# Designing a nanobody against a bacterial nucleotidyltransferase domain

The target is a bacterial polymerase beta nucleotidyltransferase domain-containing protein: MDFGLKEFDLSYIIKKVSEFNEIEKAVIFGSRAKGNYKAGSDIDIAIMGDKVNFDVMSKLHSLLEDRGPLPYLFDIIDYTHLNHDELKAHIDRVGKVIYEKTVSNEKE

The starting binder is a nanobody: EVQLVESGGGLVQPGGSLRLSCAASGFTRRIFLMAWFRQAPGKEREFVAESIRGFGARYGASVVGRFTMSRDDSKNTVYLQMNSLRAEDTAVYYCAAATRFYTPNGPYYWGQGTLVTVSS

A model of the two together, with the target as the first chain:
Amino acid sequence: MDFGLKEFDLSYIIKKVSEFNEIEKAVIFGSRAKGNYKAGSDIDIAIMGDKVNFDVMSKLHSLLEDRGPLPYLFDIIDYTHLNHDELKAHIDRVGKVIYEKTVSNEKE
Amino acid sequence: EVQLVESGGGLVQPGGSLRLSCAASGFTRRIFLMAWFRQAPGKEREFVAESIRGFGARYGASVVGRFTMSRDDSKNTVYLQMNSLRAEDTAVYYCAAATRFYTPNGPYYWGQGTLVTVSS
Repeated sequence: MDFGLKEFDLSYIIKKVSEFNEIEKAVIFGSRAKGNYKAGSDIDIAIMGDKVNFDVMSKLHSLLEDRGPLPYLFDIIDYTHLNHDELKAHIDRVGKVIYEKTVSNEKE
Repeated sequence: EVQLVESGGGLVQPGGSLRLSCAASGFTRRIFLMAWFRQAPGKEREFVAESIRGFGARYGASVVGRFTMSRDDSKNTVYLQMNSLRAEDTAVYYCAAATRFYTPNGPYYWGQGTLVTVSS
């Protein structure tokens, strides 16, 4: 599953997400998960984790869009603290997991 | 320069209706979320409604069933249709927008507000 992304681009996203211990799981949703994207479509990512907060979200967005080598715009959602039931249900239905933290990723 | 401009506020009688507009300009990317908040004198800002791109609106408990939010993505404009207005709906109504990432606490871009007064 490539979401209309090059292998390098997807690997980069996964790597940056994995650098945050607070992030337990990440999911691509929206047009890229449904397959109806255009070349310029944003990448919609839902982030899960009880410890995810404003600081984590801001830093991740900066690493993906501002400081990274990728040409995409990103919309990132704090799923765990999301209050929008319809959006949460959409993510649950069509979202594709790209990263899930393992026990071995926890800090020692 | 990013701007959110509210319009349509005014004086209306109890039981009446009013339609607010919020036009967004200067955004260089899609607006993920548009929202309405309100603040009555001496009170904390209260959530009224939000619309996430591609999804239906969510409403605050005090306005559900009376207010309807709609969105015209081609114009980056949202509307708030307010029906069955009550004195307690008197407030400055603020438009808000989020891009990039969403948390419950922002960050948001804010308009300057439009005053709605419900009074005989």

Numbering runs sequentially along each chain, without an antibody scheme. All structures and effects here are computed from models of the interface, not measured.

## The site

The target offers an acidic patch (Asp42, Asp44, Asp75), a strand running through Ile76 to Asp78, a helical face from Phe54 to Glu65, and a stretch from His81 to His90. The nanobody's CDR1 faces the acids, CDR2 meets the last stretch, and CDR3 pairs with the strand while covering the helix. Each variant is compared with the baseline, the best design so far.

## I52F/G56S

In CDR2, Ile52 rests against target His84 and Leu87, while the Gly56 backbone hydrogen-bonds to target His84 and Glu86. Predicted affinity increases greatly, and both substitutions enter the baseline.

Phe52 additionally reaches target Leu82, and Ser56 adds a side-chain hydrogen bond to target Glu86. Fuller packing and the extra bond may both contribute.

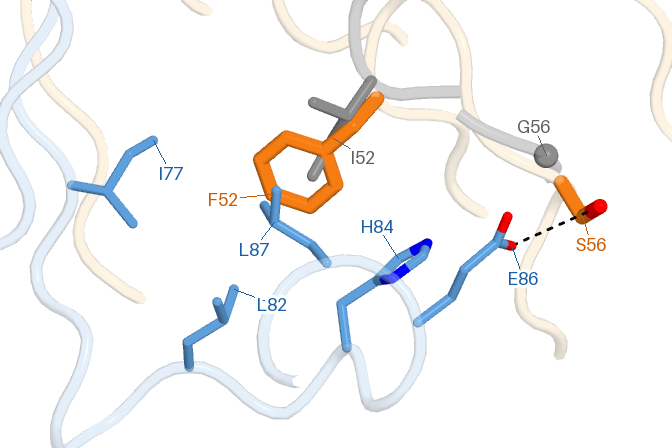
I52F/G56S with target Leu82, His84, Glu86 and Leu87; old side chains are gray, new ones orange and target residues blue. Dashes in these pictures mark polar contacts in a single prediction; a bond that most other predictions lack is treated as absent in the text.

## F32R

Phe32 of CDR1 lies against target Asp75. With arginine here, computed binding drops sharply.

Arg32 forms salt bridges with target Asp44 and Asp75, but binder Arg30, Arg100 and Tyr102 each lose a contact. In this background, the added charge may disturb neighbors already using the acidic surface.

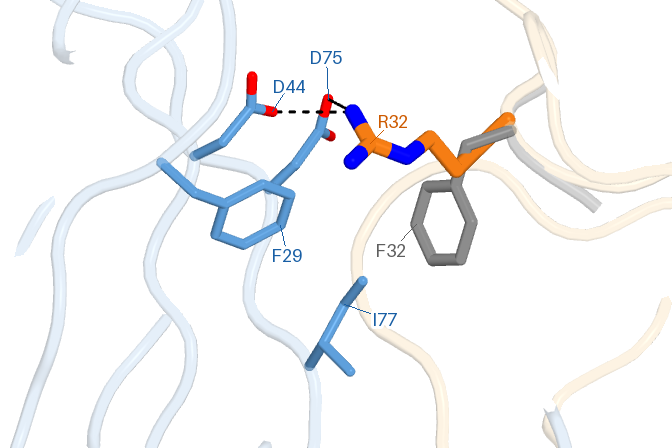
F32R with target Phe29, Asp44, Asp75 and Ile77.

## F32R/R58K

The Phe32 substitution now accompanies one at Arg58, which touches target Asn83 and His84 and hydrogen-bonds to the Asn83 backbone. The modelled interaction gets weaker.

Lys58 keeps that bond but loses the packing against Asn83. Arg32 again pairs with both aspartates, while binder Arg30 loses its bridge to target Asp75, suggesting competition between the arginines.

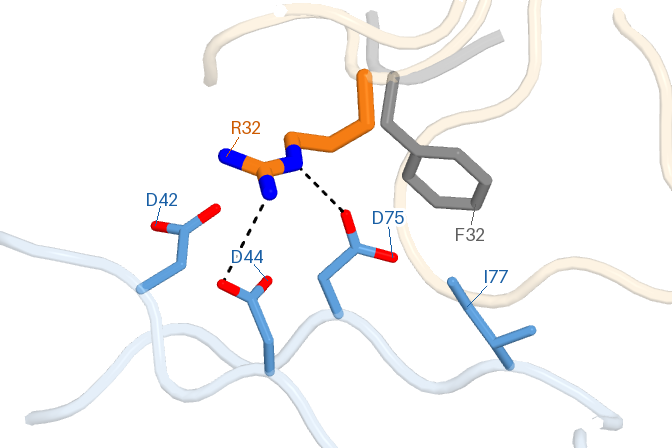
F32R with target Asp42, Asp44, Asp75 and Ile77.

## R29N/F32V/T103N

Binder Arg29 bridges target Glu65 and Asp75, lies along Leu73 and bonds to the Phe74 backbone. Binder Phe32 touches target Asp75, and Thr103 touches target Met57. This variant is expected to be a much weaker binder.

Asn29 makes no lasting contact, and Val32 and Asn103 only graze the target. Losing arginine's reach and charge is a plausible cause, though all three positions give something up.

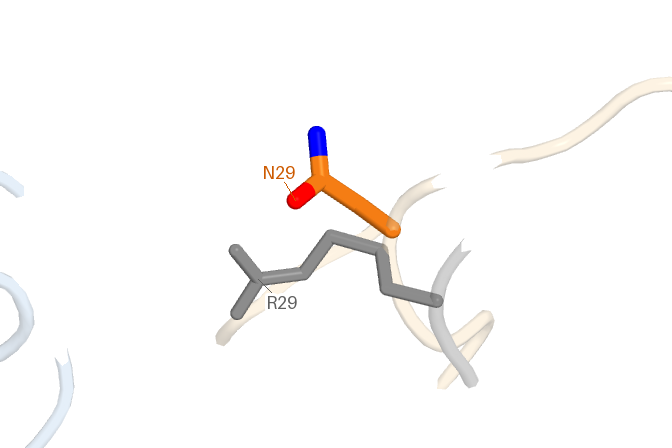
R29N, with the old binder laid onto the new pose and no target residue close enough to draw.

## R30K/S56R/R100Q

Arg30 pairs with all three aspartates of the target's patch, and Ser56 bonds to target His84 and Glu86. Arg100 bridges target Glu65 and Asp66, touches His61 and pairs backbones with Ile76. Predicted affinity decreases.

Lys30 only brushes target Asp42. Arg56 trades its hydrogen bonds for a salt bridge to target Glu86, and neutral Gln100 keeps the backbone pairing but loses its bridges. The cost cannot be assigned to one change.

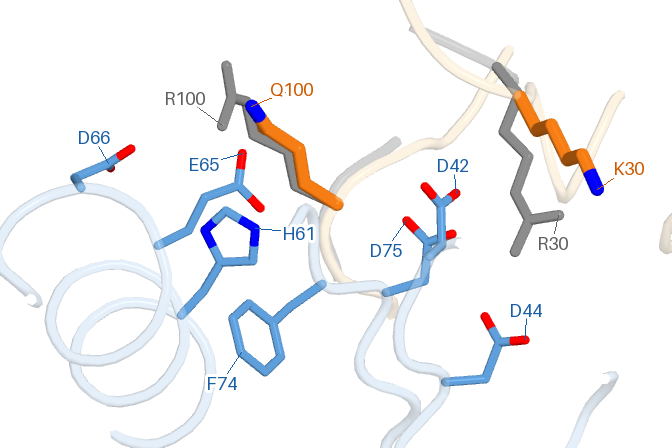
R100Q and R30K with target Asp42, Asp44, His61, Glu65, Asp66 and Asp75.

## F32V/E50L/G106W

Phe32 contacts target Asp75, Glu50 contacts target His84, and Gly106 skims target Phe54. Computed binding goes down steeply.

Trp106 settles against Phe54, but Val32 and Leu50 hardly reach their partners. As in the earlier valine variant, binder Phe52 leaves target Leu82, so a small residue at 32 may let the interface shift.

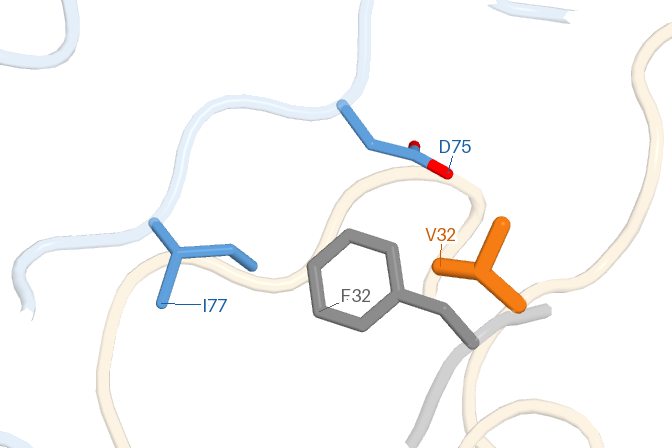
F32V with target Asp75 and Ile77.

## A98I

Ala98, at the base of CDR3, has no stable contact with the target. The modelled interaction gets stronger, and A98I joins the baseline.

Ile98 makes no stable contact either, so contacts do not explain the gain. Its bulkier, branched side chain might support the loop from within.

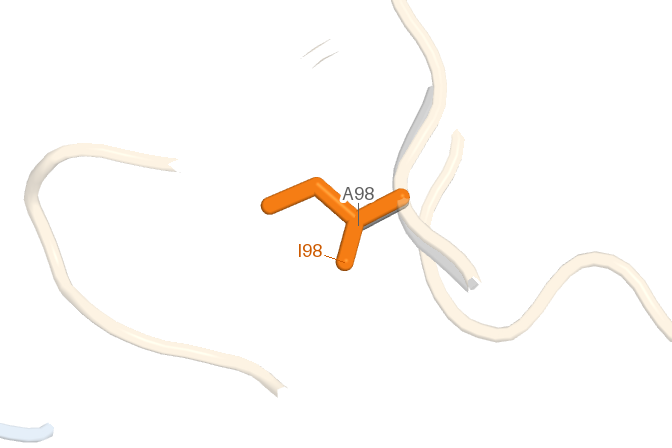
A98I, with no target residue close enough to draw.

## F101S

Phe101 of CDR3 nestles among target Phe54, Met57, Ser58, His61 and Ile76. Serine makes this a far weaker predicted binder.

Ser101 retains only Met57. A small polar side chain probably leaves this largely hydrophobic pocket unfilled.

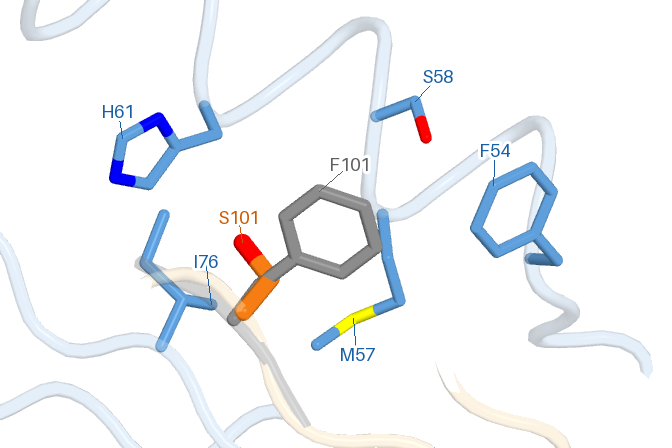
F101S with target Phe54, Met57, Ser58, His61 and Ile76.

## R30V/R58G

In the current baseline, Arg30 only grazes target Asp42, while Arg58 still engages target Asn83 and His84. Computed binding goes down.

Neither replacement holds a contact. Position 58 has more to lose, although removing positive charge near the acidic patch could also matter.

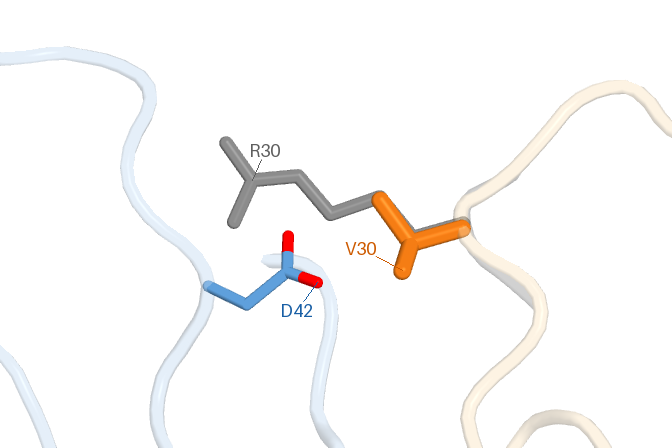
R30V with target Asp42.

## E50Y/R58T

Glu50 lies at the fringe of target Asn83 and His84, the residues Arg58 engages. The variant is expected to be a weaker binder.

Tyr50 takes over the hydrogen bond to the Asn83 backbone and leans on His84, which Thr58 scarcely reaches. Supplying similar contacts from another position apparently does not compensate.

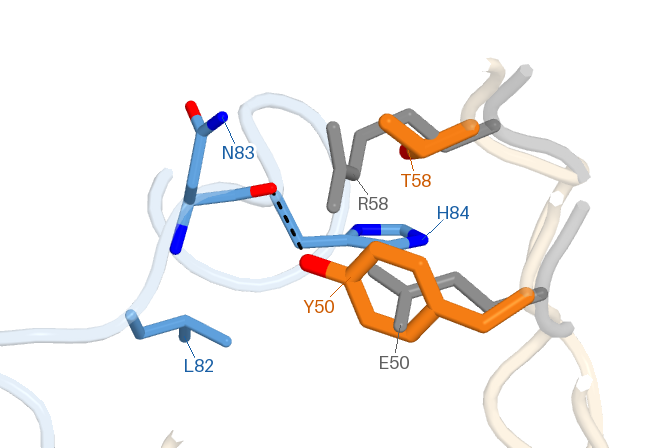
E50Y/R58T with target Leu82, Asn83 and His84.

## R30K/F32R/R100K

Arg30 brushes target Asp42, and Phe32 now rests on target Ile77. Arg100 bridges target Asp66 alongside its His61 and Ile76 contacts. Predicted affinity increases, and all three substitutions are carried forward.

Arg32 bridges target Asp44 and Asp75 and fits against target Phe29 and Ile77. Lys30 stays peripheral, and Lys100 loses only the salt bridge. F32R lowered computed binding earlier, when Arg30 occupied the same acids. It may now have them more to itself, but Ile98 and both lysines are also new since then, so the cause is not isolated.

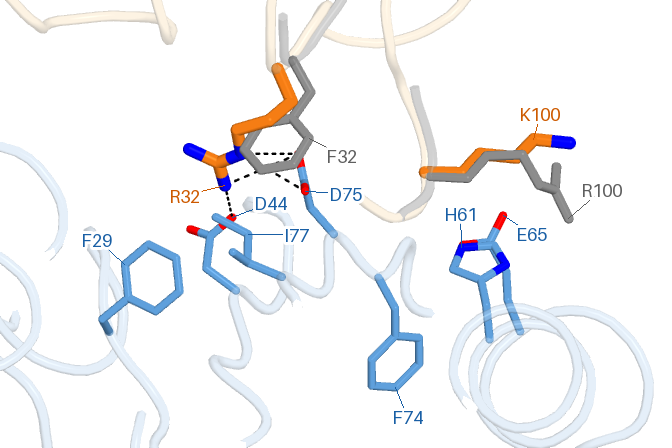
R100K and F32R with target Phe29, Asp44, His61, Glu65, Asp75 and Ile77.

## F52Y

Phe52 sits among target Leu82, His84 and Leu87. Adding a hydroxyl weakens the modelled interaction.

Tyr52 keeps only Leu87, and binder Arg32 loses its packing against target Phe29 and Ile77. The polar tip probably fits poorly between the leucines and displaces the ring.

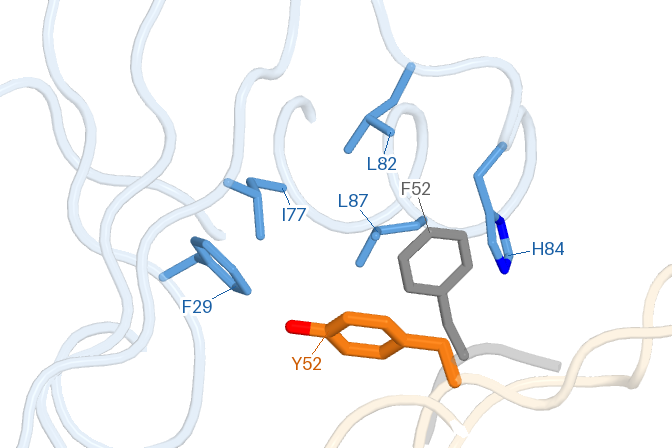
F52Y with target Phe29, Ile77, Leu82, His84 and Leu87.

## G106P

Gly106 makes only glancing contact with target Phe54. Computed binding is essentially unchanged, and the baseline stays.

Pro106 is equally peripheral. Binder Thr103 gains contacts with target Asp78 while Ser56 loses its hydrogen bonds, changes that may offset each other.

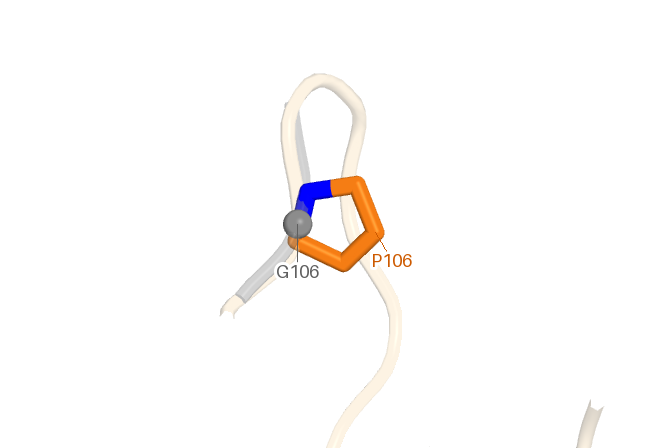
G106P, with no target residue close enough to draw.

## R29S/K100W/T103F

Binder Arg29 holds target Glu65, Leu73 and Phe74. Lys100 contacts target His61 and Ile76, and Thr103 contacts target Phe54 and Met57. Predicted affinity decreases dramatically.

The complex cannot be modelled reliably, so new contacts are unknown. Removing Arg29 while adding two bulky rings to CDR3 may disrupt both loops' fit.

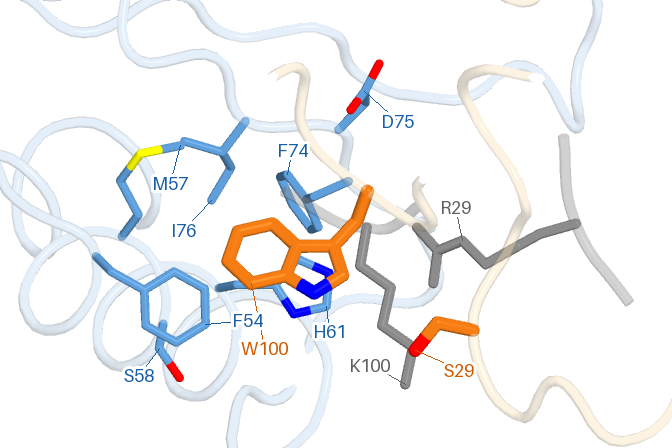
K100W and R29S with target Phe54, Met57, His61, Phe74, Asp75 and Ile76.

## R58Y/F101T

Arg58 touches and bonds to target Asn83, while Phe101 fills the pocket on the target's helical face. The modelled interaction gets much weaker.

Tyr58 shifts to target His84 and the Glu86 backbone, and Thr101 reaches only target Met57 and Ile76. Given the serine result, the lost ring likely explains much of the decline.

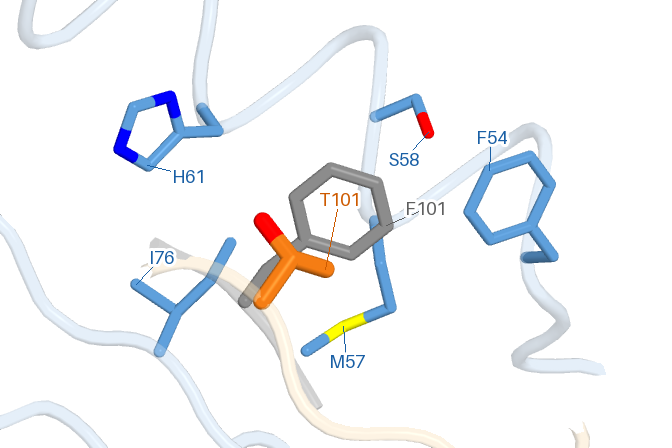
F101T with target Phe54, Met57, Ser58, His61 and Ile76.

## F52I/R58E

Phe52 contacts target Leu82, His84 and Leu87, and Arg58 engages target Asn83. A far weaker binder is predicted.

No dependable pose emerges. Isoleucine may give back the packing that phenylalanine added, and a negative charge at 58 may suit this acidic target poorly.

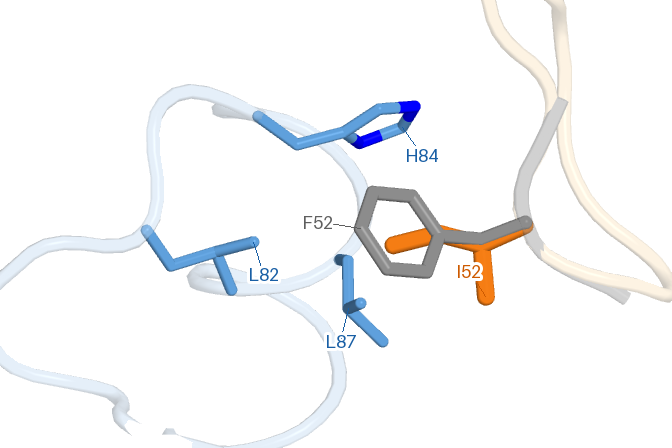
F52I with target Leu82, His84 and Leu87, the variant laid onto the earlier design's pose.

## The resulting design

The best design carries R30K/F32R/I52F/G56S/A98I/R100K: EVQLVESGGGLVQPGGSLRLSCAASGFTRKIRLMAWFRQAPGKEREFVAESFRGFSARYGASVVGRFTMSRDDSKNTVYLQMNSLRAEDTAVYYCAAITKFYTPNGPYYWGQGTLVTVSS

Its interface is modelled with confidence, and it is expected to be a much stronger binder than the starting nanobody.

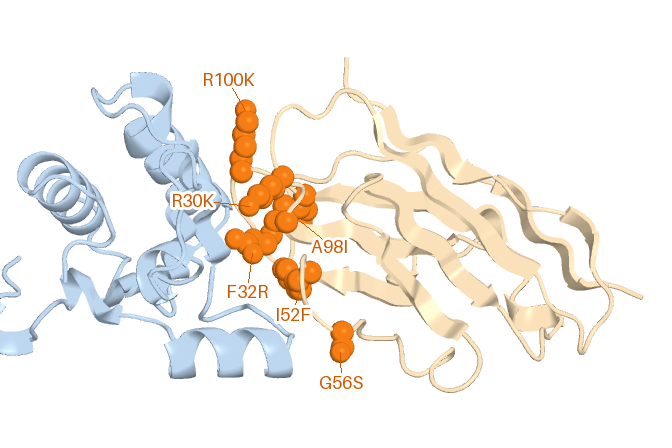
The whole final complex, with the target pale blue, the binder pale orange and side chains that differ from the start as orange spheres.

## What this target wants from a binder

The predictions favor phenylalanine at two binder positions: 101, in the pocket between the target's helix and Ile76, and 52, against target Leu82, His84 and Leu87. Between them, the backbones of binder residues 100 and 102 pair with the target's strand.

Around this core, they favor Arg29 reaching target Glu65, and Arg32 on target Asp44 and Asp75, the latter only in the background with Lys30, Ile98 and Lys100. Ser56 suits target Glu86, and Arg58 suits target Asn83. Every variant replacing Arg29 or Arg58 lowers computed binding, though always with other substitutions present. Ile98 helps without touching the target, and position 106 tolerates proline.

The models argue against a small polar residue at 101, tyrosine at 52, probably valine at 32, and adding an arginine where a neighbor already engages the same acids.